Client: What surface does this minibinder cover on its target, a DUF1059 domain-containing protein from Dorea?

The target sequence is: MIKATSQSVCSGITGCQVELLGSGAELIKEYKGVTVAMYRSLRGHMPEELAKEVLVSITKEAIKQAEEKR

The starting binder is: MSIEEVIQFIILGYHIHLAFFKFLADPKERKAFLDGSKEVRSTYNFLFDEKKDPKDSSFMKILKKVRKYLVEKENNQ

Predicted starting complex, target first:
């Protein structure tokens, strides 16, 4: 189970909490579902090419930051 | 959704991706994920095999691009 919450604050990106519960196989499946749902939501607000750019950028930045834990 | 809500939604999505890829920082889990399918492996290699300067792929630049698009869309309504 992927559990995510956010709170708006006046100073930028804060208040996002993400909890990962379950086996690796379950998390992989849920991650795919979340990504598909996110793409569909973005397409309600922007063209296909921009929505794809957003998802690519999110993924690249997240991978980079996950590997910088040192 | 308002413009700010769309931006916050994108930021939330970033944090979900970050948590998932921190889980994959364990070498065993990363190998299992990458070996799971050809599509997964190709996507991962595409994201990390760029030896050329990627065009305008900074997350902050994308957020500015999205905000600009949404502001212009609202003003043209």

Consultant: It covers a largely hydrophobic stretch of the target's helices and neighbouring strands, mainly with its own first and third helices. None of these binders has been made or assayed, so structures and outcomes alike are predictions. Each variant is compared with the running best, initially the starting design, and every edit is in the binder.

Client: Which direction does affinity move with Phe21Leu?

Consultant: Sharply downward, in the prediction. Phe21, in the binder's first helix, rests against target Tyr31, Thr59 and Ile63. With leucine, no reliable bound arrangement emerges, which suggests that a smaller hydrophobic side chain cannot replace the ring.

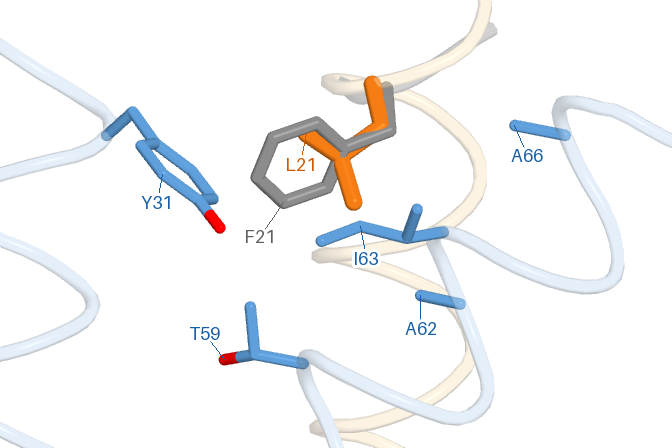
Phe21Leu near target Tyr31, Thr59 and Ile63, with the old side chain gray, the new one orange and target residues blue. The close-ups each come from a single predicted structure, whose polar contacts are dashed; a bond that most other predictions lack is treated as absent in the text.

Client: Does Ile62Asn weaken or strengthen the association?

Consultant: It is predicted to weaken it. The third-helix isoleucine lies against target Val54 and Ser57. Asparagine keeps Val54 and hydrogen-bonds to target Ser57 and the Glu53 backbone, but binder Phe59 loses its backbone bond to target Ser57, and binder Leu70 leaves target His45. The new bonds may not repay the cost of burying an amide.

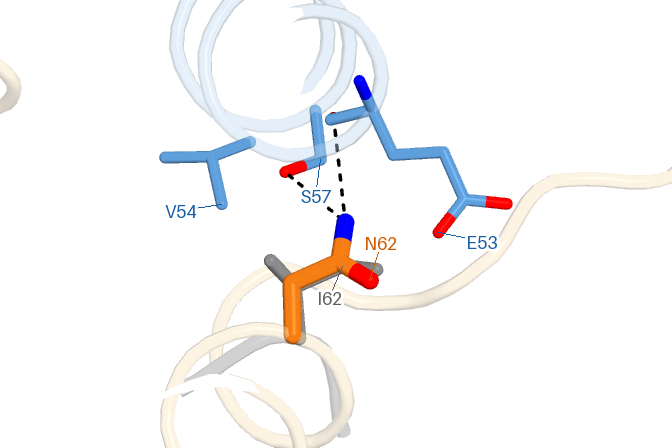
Ile62Asn beside target Glu53, Val54 and Ser57.

Client: With Leu12Ile, would the binder hold on more firmly?

Consultant: No, about as firmly as before, by prediction. This first-helix position keeps target Cys16 and adds Ser6, while contacts slip at binder Phe59 and Val66. Either hydrophobic shape seems acceptable.

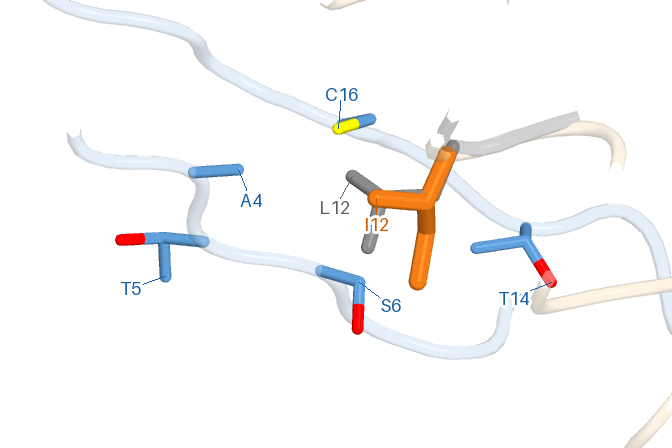
Leu12Ile near target Ser6 and Cys16.

Client: Consider Ile62Ser. Does it raise, lower or preserve binding?

Consultant: It preserves predicted binding. Serine still touches target Val54 and hydrogen-bonds to target Ser57. Binder Phe59 loses its backbone bond here too, so neither that loss nor polarity alone explains the asparagine result. Perhaps the smaller serine is easier to accommodate.

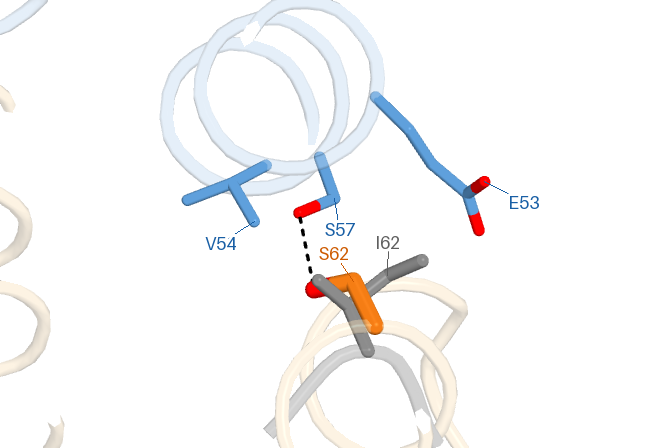
Ile62Ser with target Glu53, Val54 and Ser57.

Client: Which way does affinity go with Tyr14Leu?

Consultant: Predicted affinity stays put. From the first helix, leucine meets target Ile58, Glu61 and Ala62 just as tyrosine does, so the ring and hydroxyl appear dispensable.

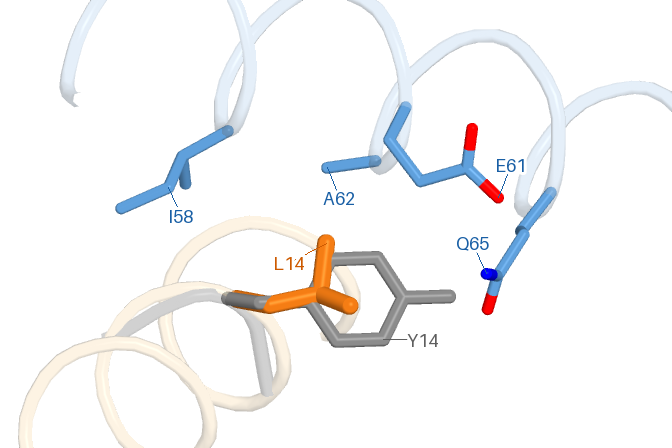
Tyr14Leu beside target Ile58, Glu61 and Ala62.

Client: Does the Tyr69Met variant weaken or strengthen the association?

Consultant: It weakens the modelled association. Both side chains reach from the third helix to target Met46, Pro47 and Leu50, so those contacts don't explain the drop. A rigid ring may cover this patch better than a flexible chain.

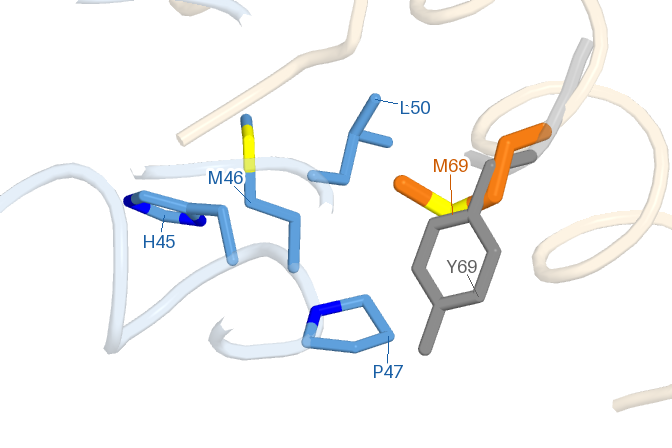
Tyr69Met near target Met46, Pro47 and Leu50.

Client: Would Ile16Asp give a firmer hold?

Consultant: No, the predicted hold is far less firm. The first-helix isoleucine nestles against target Ala4 and Val34, and the aspartate variant cannot be placed on the target with confidence. Burying a charge among nonpolar groups is the likely penalty.

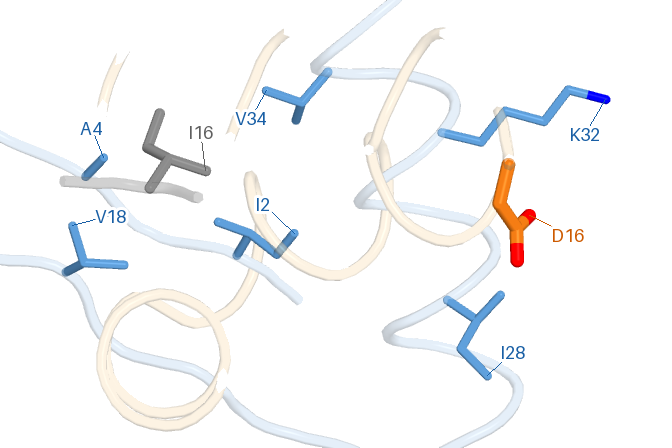
Ile16Asp laid onto the earlier design's pose, near target Ala4 and Val34.

Client: Consider Phe59Leu. Is binding raised, lowered or preserved?

Consultant: Raised, in the prediction, and this becomes the running best. The third-helix phenylalanine contacts target Ser57, Ile58 and Glu61, whereas leucine only grazes the last two. Elsewhere, binder His17 gains a hydrogen bond to target Thr59, and binder Tyr44 and Lys65 settle against target Tyr31 and Glu53, respectively. Less bulk may let the rest seat better.

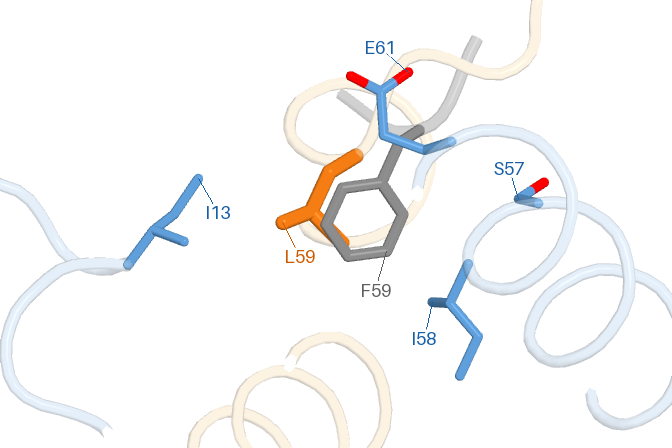
Phe59Leu beside target Ser57, Ile58 and Glu61.

Client: Where does affinity move with Tyr14Arg?

Consultant: Far downward, as computed. Arginine keeps target Ile58 and hydrogen-bonds to Gln65, but gives up Glu61 and Ala62, while binder Phe33 and Tyr44 both leave target Tyr31. Since leucine is tolerated here, the site probably needs nonpolar packing that a long, charged side chain supplies poorly.

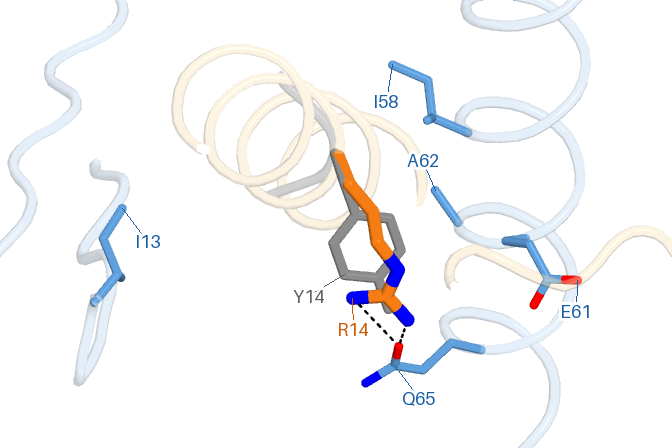
Tyr14Arg among target Ile58, Glu61, Ala62 and Gln65.

Client: Does Ser57Ala weaken or strengthen the association?

Consultant: It is predicted to do neither. This binder loop serine touches target Lys60, while alanine merely brushes target Ser57 and Glu61. The hydroxyl seems to contribute little.

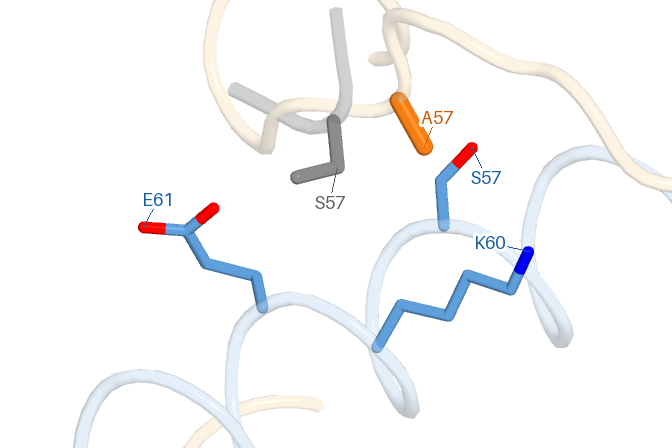
Binder Ser57Ala near target Ser57, Lys60 and Glu61.

Client: If the binder carried Glu39Arg, would it hold on more firmly?

Consultant: Yes, far more firmly by prediction, and the edit joins Phe59Leu in the running best. The loop glutamate forms a salt bridge with target Lys32; arginine instead pairs with target Glu26 and lies against Gly22. The binder shifts, giving up some first-helix contacts, and its Val40 gains a backbone hydrogen bond to target Gly22. The benefit plausibly comes from this reseating as well as the new charge pair.

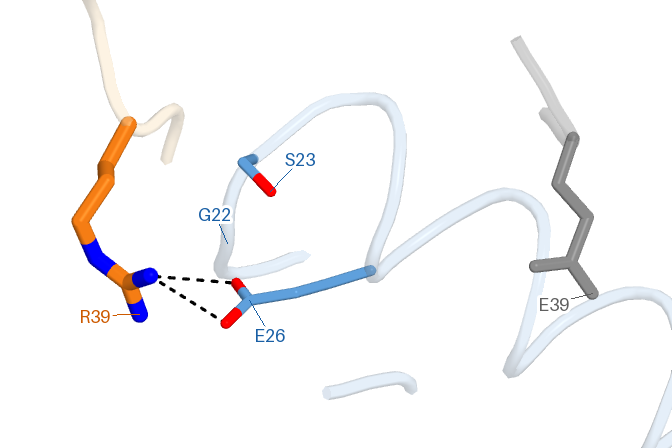
Glu39Arg near target Gly22 and Glu26, with the old binder laid onto the new pose.

Client: Take Phe46Trp. Does it raise, lower or preserve binding?

Consultant: It preserves computed binding. This strand residue keeps its backbone hydrogen bond to target Cys16, although tryptophan loses the packing against it. The backbone may matter more here than the ring.

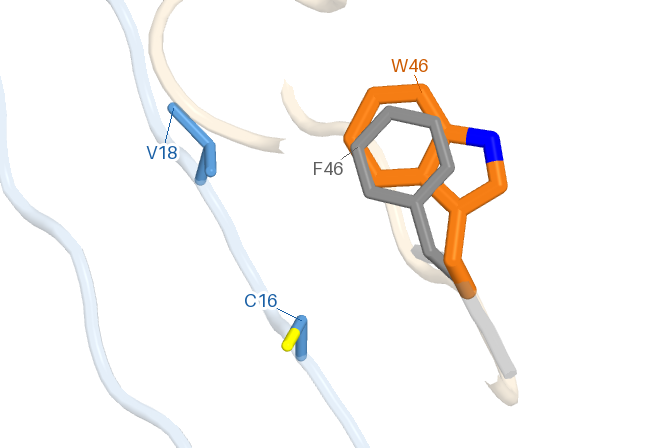
Phe46Trp beside target Cys16 and Val18.

Client: In which direction does Leu12Lys move affinity?

Consultant: Nowhere much, the prediction says. Leucine now sits against target Ala4 and Thr5; lysine stays on Ala4 and hydrogen-bonds to its backbone. The position is probably exposed enough to tolerate a charge.

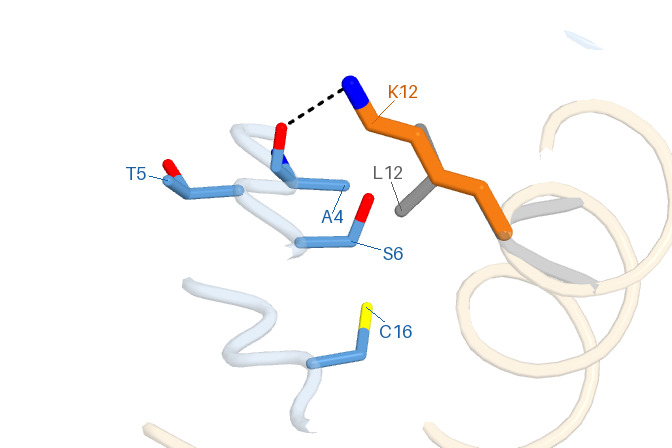
Leu12Lys near target Ala4 and Thr5.

Client: Is the association weaker or stronger with Phe9Leu?

Consultant: Neither, as modelled. The first-helix ring covers target Met38, Ser41 and Leu42, which leucine hardly reaches. Unlike at binder position 21, the ring's packing here appears expendable.

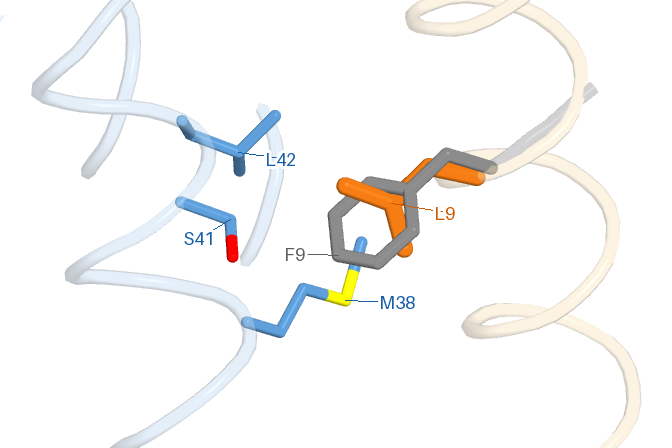
Phe9Leu facing target Met38, Ser41 and Leu42.

Client: Would the binder grip more firmly with Phe33Arg?

Consultant: No, the expected grip is about the same. The second-helix phenylalanine leans on target Gly24 and Ile28. Arginine trades that for a backbone hydrogen bond to Gly24, and binder Arg41 gains contact with target Glu19, so gains may offset losses.

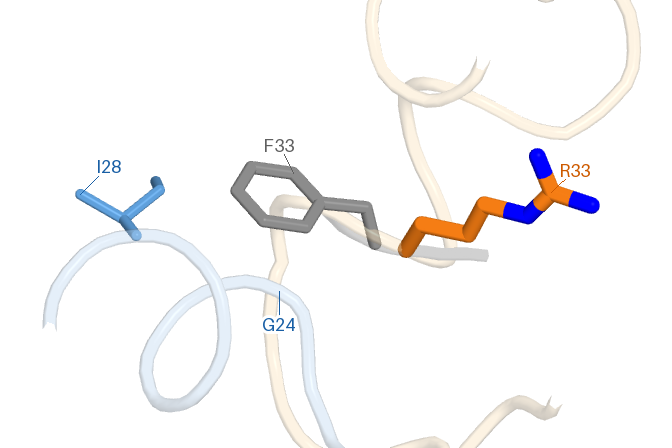
Phe33Arg beside target Gly24 and Ile28.

Client: Consider Lys22Arg. Does binding rise, fall or hold?

Consultant: It holds, in the prediction. This first-helix position keeps target Ala66, and arginine also reaches target Lys69. That brings two positive charges together, possibly cancelling any benefit from the added contact.

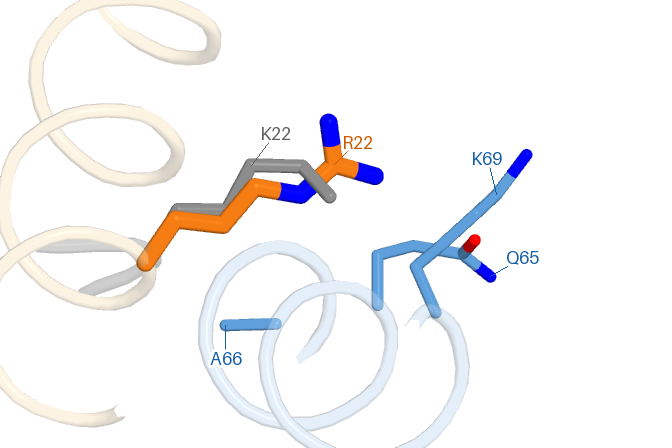
Lys22Arg near target Ala66 and Lys69.

Client: Which way does affinity move with Asp53Tyr?

Consultant: Upward, as predicted, so the running best takes on this edit too. The loop aspartate has no lasting contact with the target, whereas tyrosine lies against target Glu61 and hydrogen-bonds to it. Binder Ser58 and Leu59 also gain contacts with that glutamate. A long, neutral hydrogen-bond donor likely suits this acidic neighbour better than a short, negative side chain.

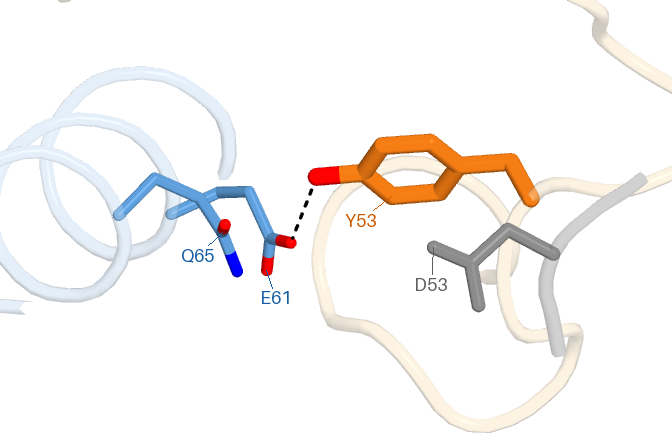
Asp53Tyr with target Glu61 and Gln65.

Client: Does Arg39Glu weaken or strengthen the association?

Consultant: It weakens the predicted association, so arginine stays. Glutamate touches target Leu21 and Gly22 but cannot pair with the like-charged Glu26. Along the binder's strand, Arg41 loses its salt bridge to target Glu19, and Asn45 its hydrogen bond to target Gln17. This supports a preference for positive charge here.

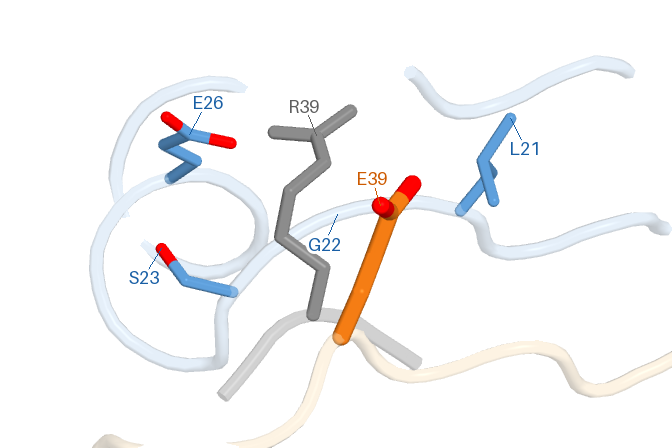
Arg39Glu near target Leu21, Gly22 and Glu26.

Client: Would Gly36Ala make the hold any firmer?

Consultant: No, it is predicted to stay about as firm. The loop glycine only skims target Ser23, and alanine makes no persistent contact, so there seems little to gain or lose.

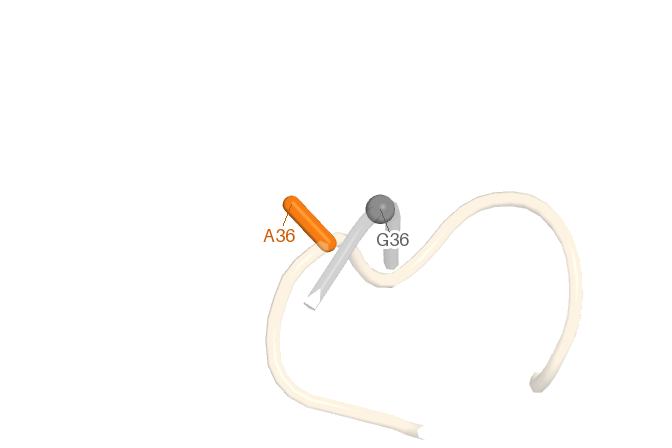
Gly36Ala, with no target residue close enough to be drawn.

Client: Which design comes out best overall?

Consultant: The one carrying Phe59Leu, Glu39Arg and Asp53Tyr. It is predicted to bind far better than the start, with a confidently modelled interface.

Its sequence is: MSIEEVIQFIILGYHIHLAFFKFLADPKERKAFLDGSKRVRSTYNFLFDEKKYPKDSSLMKILKKVRKYLVEKENNQ

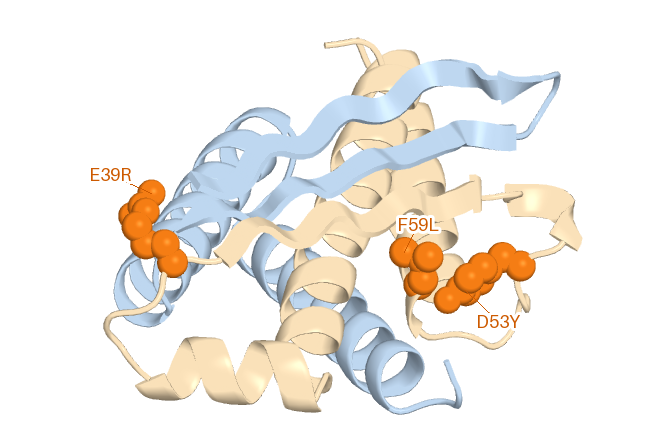
The whole final complex, with the target pale blue, the binder pale orange and the side chains from Phe59Leu, Glu39Arg and Asp53Tyr as orange spheres.

Client: So what does this target want from a binder?

Consultant: The predictions favor a hydrophobic face on the binder's first helix: Ile16 against target Ala4 and Val34, the Phe21 ring against target Tyr31, Thr59 and Ile63, and tyrosine or leucine at position 14. On the third helix, they favor tyrosine at 69 over target Met46, Pro47 and Leu50, and leucine rather than phenylalanine at 59.

Around that core, they favor loop residues that complement the target's acids, with binder Arg39 meeting target Glu26 and binder Tyr53 meeting target Glu61. The best model also pairs the binder's strand, Val40 to Phe48, backbone to backbone with the target's strand from Gly22 to Thr14.

Binder positions 9, 12, 22, 33, 36, 46 and 57 tolerate the substitutions tried, and 62 accepts serine but suffers with asparagine. The predictions argue against glutamate at 39 and methionine at 69, and most strongly against aspartate at 16, arginine at 14 or trading the ring at 21 for leucine.